The nanobody covered a stretch of β-sheet on a CS domain-containing protein from Alveolata, a surface where polar and nonpolar side chains lay alongside several acidic ones. Every structure and binding outcome here was computed, and none was measured.

Target sequence: MMGGKGGGMGGKGGGGGEDKDEVEKAAADGKYHWQQKGEEIQVRFPSETALTKKDVSVKFKRASLQVTVQGVIMLDGALKGTVEVDECTWCLAPGGTELQVMLTKQSEGDWASLMQ

Starting nanobody, numbered sequentially rather than by an antibody scheme: QVQLQESGGGLVQPGGSLRLSCAASGYTFRRYIMNWVRQAPGEGREWVSGIAPRGGYTYYADSVKGRFTIARDNVKNTLYLLMDSLKSDDTAVYYCARYEKGMALLDPDTYWGQGTQVTVSS

Folding the sequences together gives this model.
Amino acid sequence: MMGGKGGGMGGKGGGGGEDKDEVEKAAADGKYHWQQKGEEIQVRFPSETALTKKDVSVKFKRASLQVTVQGVIMLDGALKGTVEVDECTWCLAPGGTELQVMLTKQSEGDWASLMQ
Amino acid sequence: QVQLQESGGGLVQPGGSLRLSCAASGYTFRRYIMNWVRQAPGEGREWVSGIAPRGGYTYYADSVKGRFTIARDNVKNTLYLLMDSLKSDDTAVYYCARYEKGMALLDPDTYWGQGTQVTVSS
Repeated sequence: MMGGKGGGMGGKGGGGGEDKDEVEKAAADGKYHWQQKGEEIQVRFPSETALTKKDVSVKFKRASLQVTVQGVIMLDGALKGTVEVDECTWCLAPGGTELQVMLTKQSEGDWASLMQ
Repeated sequence: QVQLQESGGGLVQPGGSLRLSCAASGYTFRRYIMNWVRQAPGEGREWVSGIAPRGGYTYYADSVKGRFTIARDNVKNTLYLLMDSLKSDDTAVYYCARYEKGMALLDPDTYWGQGTQVTVSS
């Protein structure tokens, strides 16, 4: 309950209270949560162990994403749309409790799903 | 070369407000997660807030949630922290920080500014 649960480095995204309709979605396999706003997508991978950057591999391509955590492929495949690879990034939440991947869509407009 | 320059600190009474700014240069600002980190006297650095590269998502430490607002202007290459309802516990030097891809919070390889002092005292 304490700390930055529910998104990013200590909170779910969002500006003021006007974005009540923004809802983070869970992957069917439970391995990640994702949400989108404007041209940005956040994908969160919670971890029960403290992650370091050596534990993580993220490969961005224009229309695909591969995420590996502690040797386990968490996500690998075609994205629903396309991204600006140079404007995608990732980081670790405080204490390594969560991997956060930030995608920049090439076009605004909501994706119906993260992956094809 | 990467340069981060904080400003806007000062002395304020409890319950008061301040707006911090961080001017960024030497890199493509809109490509990076940006953060505010603070350090109170005699303490380690504490992450305060972060913002996604295009500003779509903002993040806050529990200790400041609801009181602080992070924002960025990617045209002016400037990061902001609006601080409301300030308490004595908010007294610290505040640093603007740029994360490299894959950095953890407070990684020693993080690019930091020189900091701006915020003092909350009556």

In the starting model, binder R30 and R54 formed salt bridges with target E87, and R54 also paired with target E39. Binder Y57, in CDR2, lay across the sheet, while CDR3 ran beside target C88 to P94. This design was the initial baseline, and a mutant's replacements were kept only if it became the new baseline.

The R31H mutant's predicted grip was about the same as the baseline's. Binder R31, in CDR1, had rested against target E87. Histidine kept that contact and added packing and a backbone hydrogen bond at target D86. The pose shifted and binder R54 lost its packing against target E39, so gains and losses may have cancelled.

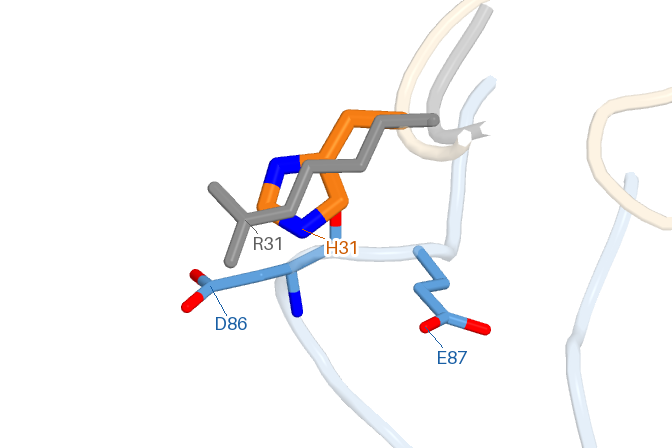
R31H beside target D86 and E87, with the old side chain gray, the new one orange and target residues blue. In every panel, a dashed line is a polar contact in that particular model; some don't hold up in repeat predictions, and the text doesn't count them.

If tested, A52L with G55L in CDR2 would be expected to trail the baseline. Binder A52 had only grazed target E40 and M102, and the G55 backbone had hydrogen-bonded to target E40. The mutant could not be placed reliably, leaving crowding by the leucines as a conjecture.

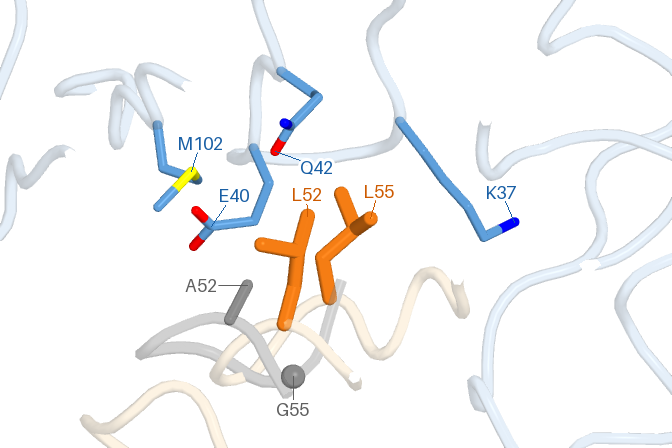
A52L and G55L with target K37, E40, Q42 and M102.

Against the baseline, A52K with M103W was predicted to bind far more weakly. Binder M103, in CDR3, had lightly touched target C91 and L92, and A52 had made similarly slight contact. No dependable pose emerged, and the cost could not be divided between the charged lysine and the bulky tryptophan.

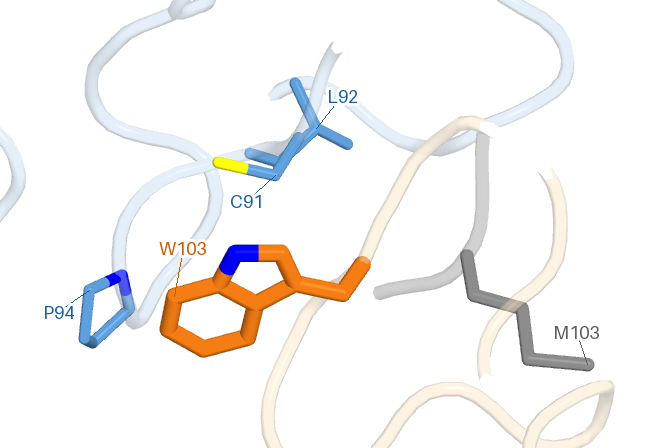
M103W with target C91, L92 and P94.

G55I alone loosened the predicted grip. The modelled complex was too uncertain to show whether the backbone hydrogen bond to target E40 survived. Glycine can adopt backbone angles that β-branched isoleucine resists, and this part of CDR2 may have needed that freedom.

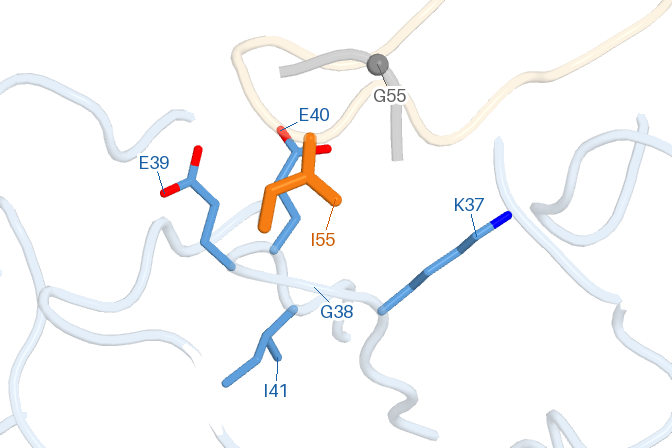
G55I laid onto the earlier design's pose, with target K37 to I41.

In a test, Y59T would be expected to finish about level with the baseline. Binder Y59, in CDR2, had touched target G7 and hydrogen-bonded to target Q42. Threonine made no lasting contact in the shifted pose, suggesting that those interactions had contributed little overall.

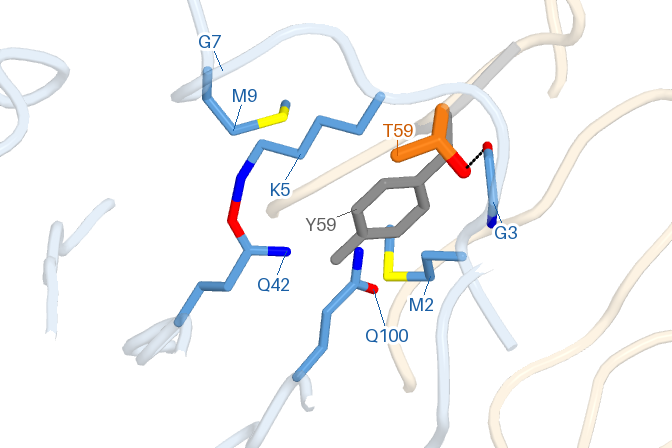
Y59T with target residues including G7, Q42 and Q100.

Compared with the baseline, R30G with R54H gave weaker predicted binding. The replacements removed the arginines that had formed salt bridges to target E87 and, for binder R54, target E39. Lost charge pairing was a plausible cause, but there was no trustworthy pose and neither replacement was tried alone.

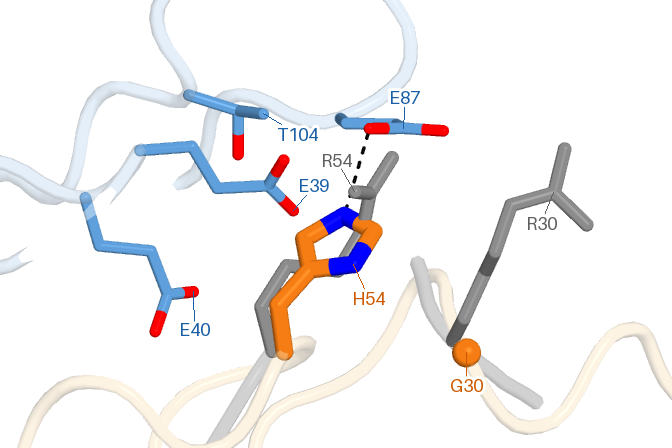
R30G and R54H with target E39, E40, E87 and T104.

The Y57F mutant's predicted grip was far tighter, and it became the baseline. Binder Y57 had hydrogen-bonded to the backbone of target Q35, Q36 and K37. Phenylalanine gave up those bonds and the contact with target M102, but still lay against target Q35 to K37 and E40 to Q42. Binder R31 also lost its packing with target E87. No new contact explained the gain; perhaps stripping water from the hydroxyl had cost more than its hydrogen bonds repaid.

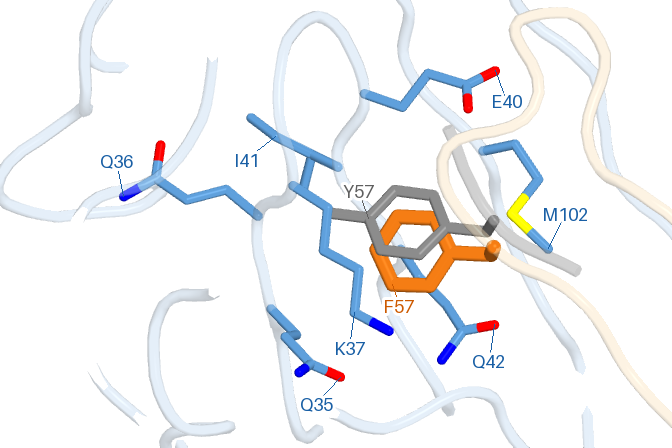
Y57F with target Q35 to K37, E40 to Q42 and M102.

If tested, G55D with D107I would be expected to fall far behind this baseline. Aspartate put a negative charge where the binder backbone had bonded to acidic target E40, while isoleucine removed a CDR3 charge near target K53. Either could have hurt, as could losing glycine's flexibility, and no reliable pose was available to help decide.

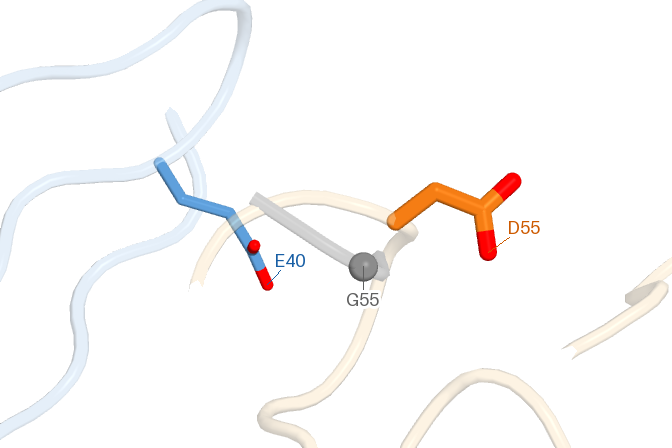
G55D laid onto the earlier design's pose, with target E40.

Set against the baseline, F57H was predicted to bind far more weakly. The pose moved, and histidine hydrogen-bonded to the backbone of target Q35 but no longer packed against target Q35 or Q36. Binder Y99 gained contact with target C91. As with tyrosine, a ring able to hydrogen-bond seemed to suit this site less than a nonpolar one.

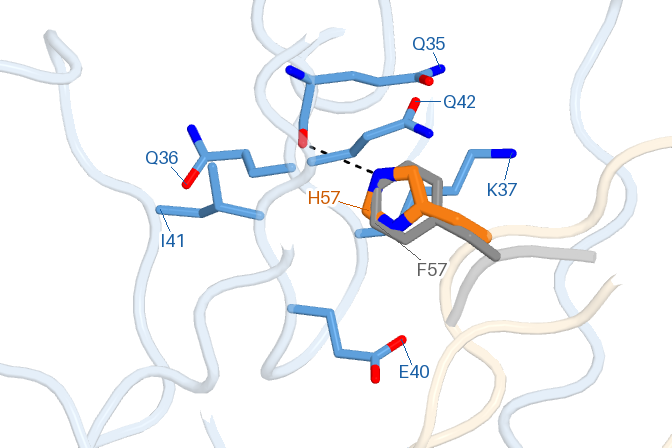
F57H with target Q35 to K37 and E40 to Q42.

I51P made the modelled grip far looser. Neither residue at this CDR2 position kept contact with the target, and binder A104 and L105 actually gained interactions with target L92, so the contacts did not explain the loss. Proline, which lacks a backbone NH, may have disturbed the structure supporting the loop.

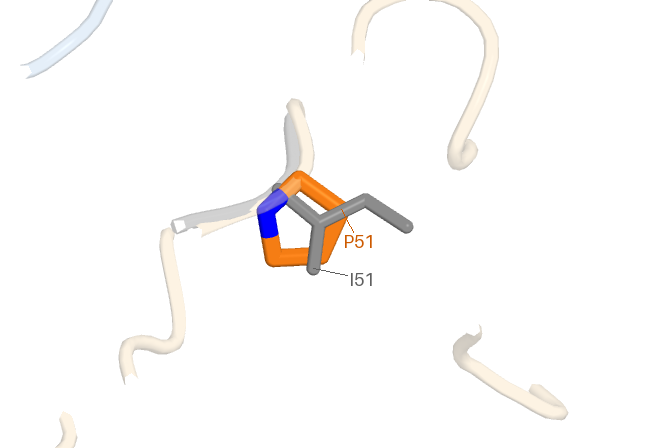
I51P, with no target residue close enough to draw.

In a test, M103G with A104G would be expected to come out ahead, and this mutant became the baseline. Both CDR3 residues had only brushed target L92. Binder G103 now formed a backbone-to-backbone hydrogen bond with it, G104 stayed in light contact, and binder R31 gained a salt bridge to target E87. The glycines may have let the loop settle along the target strand, although neither could be credited alone.

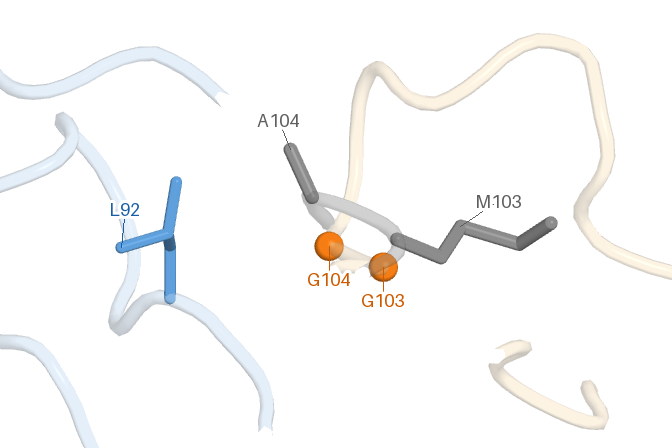
M103G and A104G with target L92.

Relative to that baseline, G102Y with G103N had far weaker predicted binding. The glycines had made backbone-to-backbone hydrogen bonds with target W90 and L92, and these vanished as the pose shifted. Tyrosine leaned on target W90, while asparagine only skimmed target C91 and L92. Side-chain contact was apparently a poor substitute for backbone pairing.

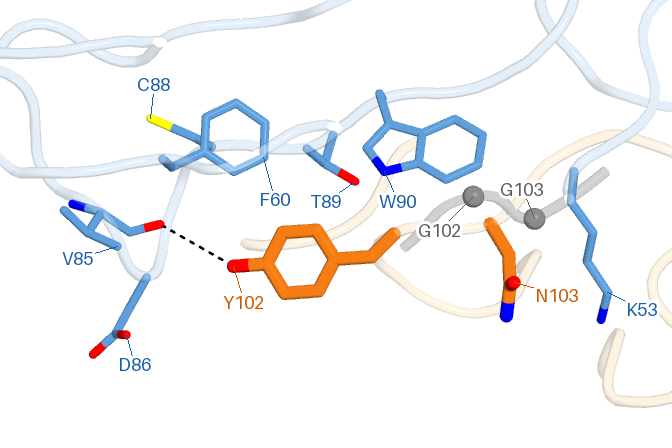
G102Y and G103N with target residues including K53, T89 and W90.

The predicted grip of K101F with D109T, both in CDR3, was looser than the baseline's. Phenylalanine kept the lysine's packing against target T89 and added target W90, but threonine lost the aspartate's salt bridge to target K53. The pose shifted, and binder R31 lost its bridge to target E87. The broken charge pairs may have outweighed the extra packing.

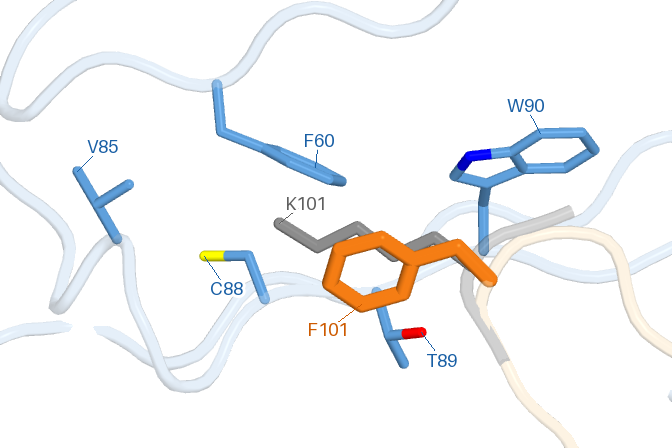
K101F with target F60, V85 and C88 to W90.

If tested, A52H would be expected to land far behind the baseline. Where alanine had scarcely reached the target, histidine pressed against target E40, Q42 and M102 and hydrogen-bonded to Q42. The binder shifted, and its R31 lost the salt bridge to target E87. Like the earlier mutants carrying leucine or lysine here, this suggested room for only a small side chain.

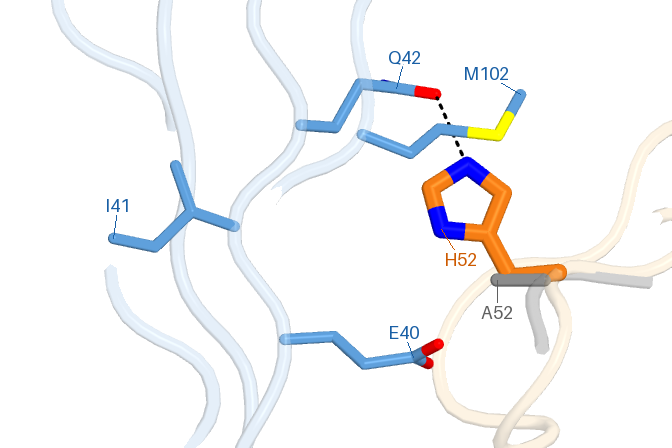
A52H with target E40, I41, Q42 and M102.

Against the baseline, R31H with F57Y was computed to bind far more weakly. Histidine lost the salt bridge to target E87, while tyrosine regained hydrogen bonds to the backbone of target Q36 and K37. In the shifted pose, binder G55 and G103 lost their bonds to target E40 and L92, respectively. The earlier single replacements pointed to tyrosine as the main cost, although R31 had since acquired its salt bridge.

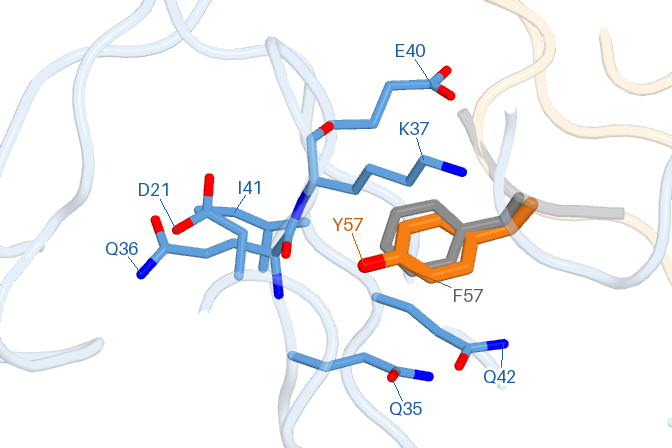
F57Y with target D21, Q35 to K37 and E40 to Q42.

G55R with F57L left the predicted grip far looser. Arginine hardly touched target E40 despite their opposite charges, and the backbone bonds from binder positions 55 and 56 to that glutamate were lost as the pose moved. Leucine lacked the ring's packing against target Q36 and K37. Nonpolar character alone may not have sufficed at position 57, but the replacements were not separated.

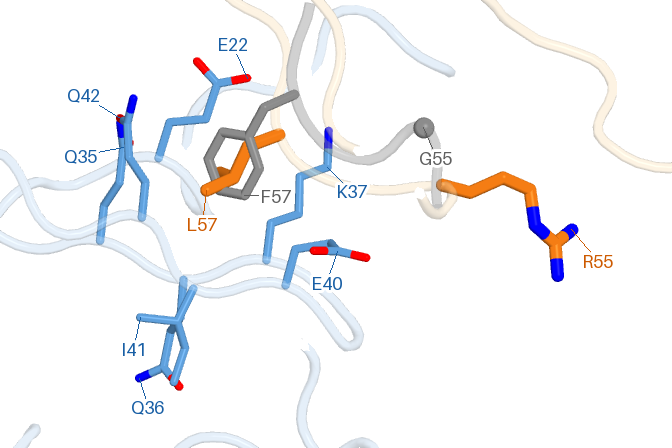
G55R and F57L with target E22, Q35 to K37 and E40 to Q42.

In a test, E100P would be expected to beat the baseline, and it was kept. Binder E100, in CDR3, had grazed target W90, and proline only grazed target T89 and W90. The pose shifted, however, bringing binder A52 and P53 against target M102 and binder Y99 against target C91, while binder R54 left target T104. Proline probably acted indirectly, perhaps by stiffening the loop or removing a negative charge near an acidic surface.

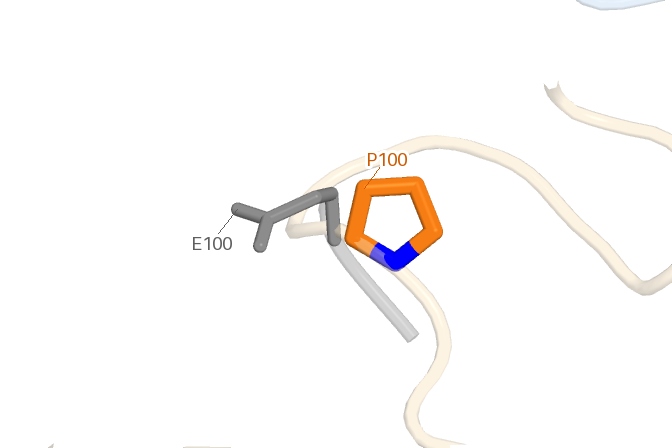
E100P, with no target residue close enough to draw.

The best design overall carried Y57F, E100P, M103G and A104G. It was predicted to bind far better than the start, and its interface was modelled with confidence.

Final sequence: QVQLQESGGGLVQPGGSLRLSCAASGYTFRRYIMNWVRQAPGEGREWVSGIAPRGGFTYYADSVKGRFTIARDNVKNTLYLLMDSLKSDDTAVYYCARYPKGGGLLDPDTYWGQGTQVTVSS

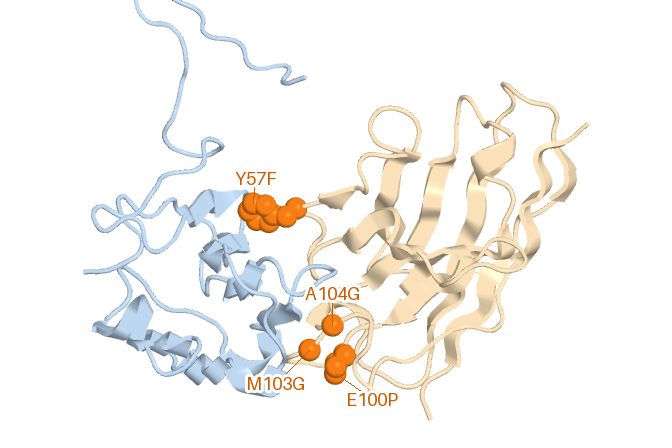
The final complex, with the target pale blue, the binder pale orange and side chains that differ from the start as orange spheres.

For this target, the predictions favored a nonpolar aromatic ring at binder position 57, lying against target Q35 to K37 and E40 to Q42. Nearby they favored a compact CDR2, with small A52 and with G55 and G56 offering their backbones to target E40. In CDR3 they favored proline at 100 and glycines at 102 to 104, with backbone pairing to target W90 and L92. The best model also held salt bridges from binder R30, R31 and R54 to the target's E39 and E87 patch, and from binder D107 to target K53. Binder positions 31 and 59 tolerated the single replacements tried in the starting design. The predictions argued against polar rings at binder position 57, bulk at 52 or 55 and proline at 51 and, on the evidence of paired replacements only, against larger residues at 102 and 103 or removing the charge pairs.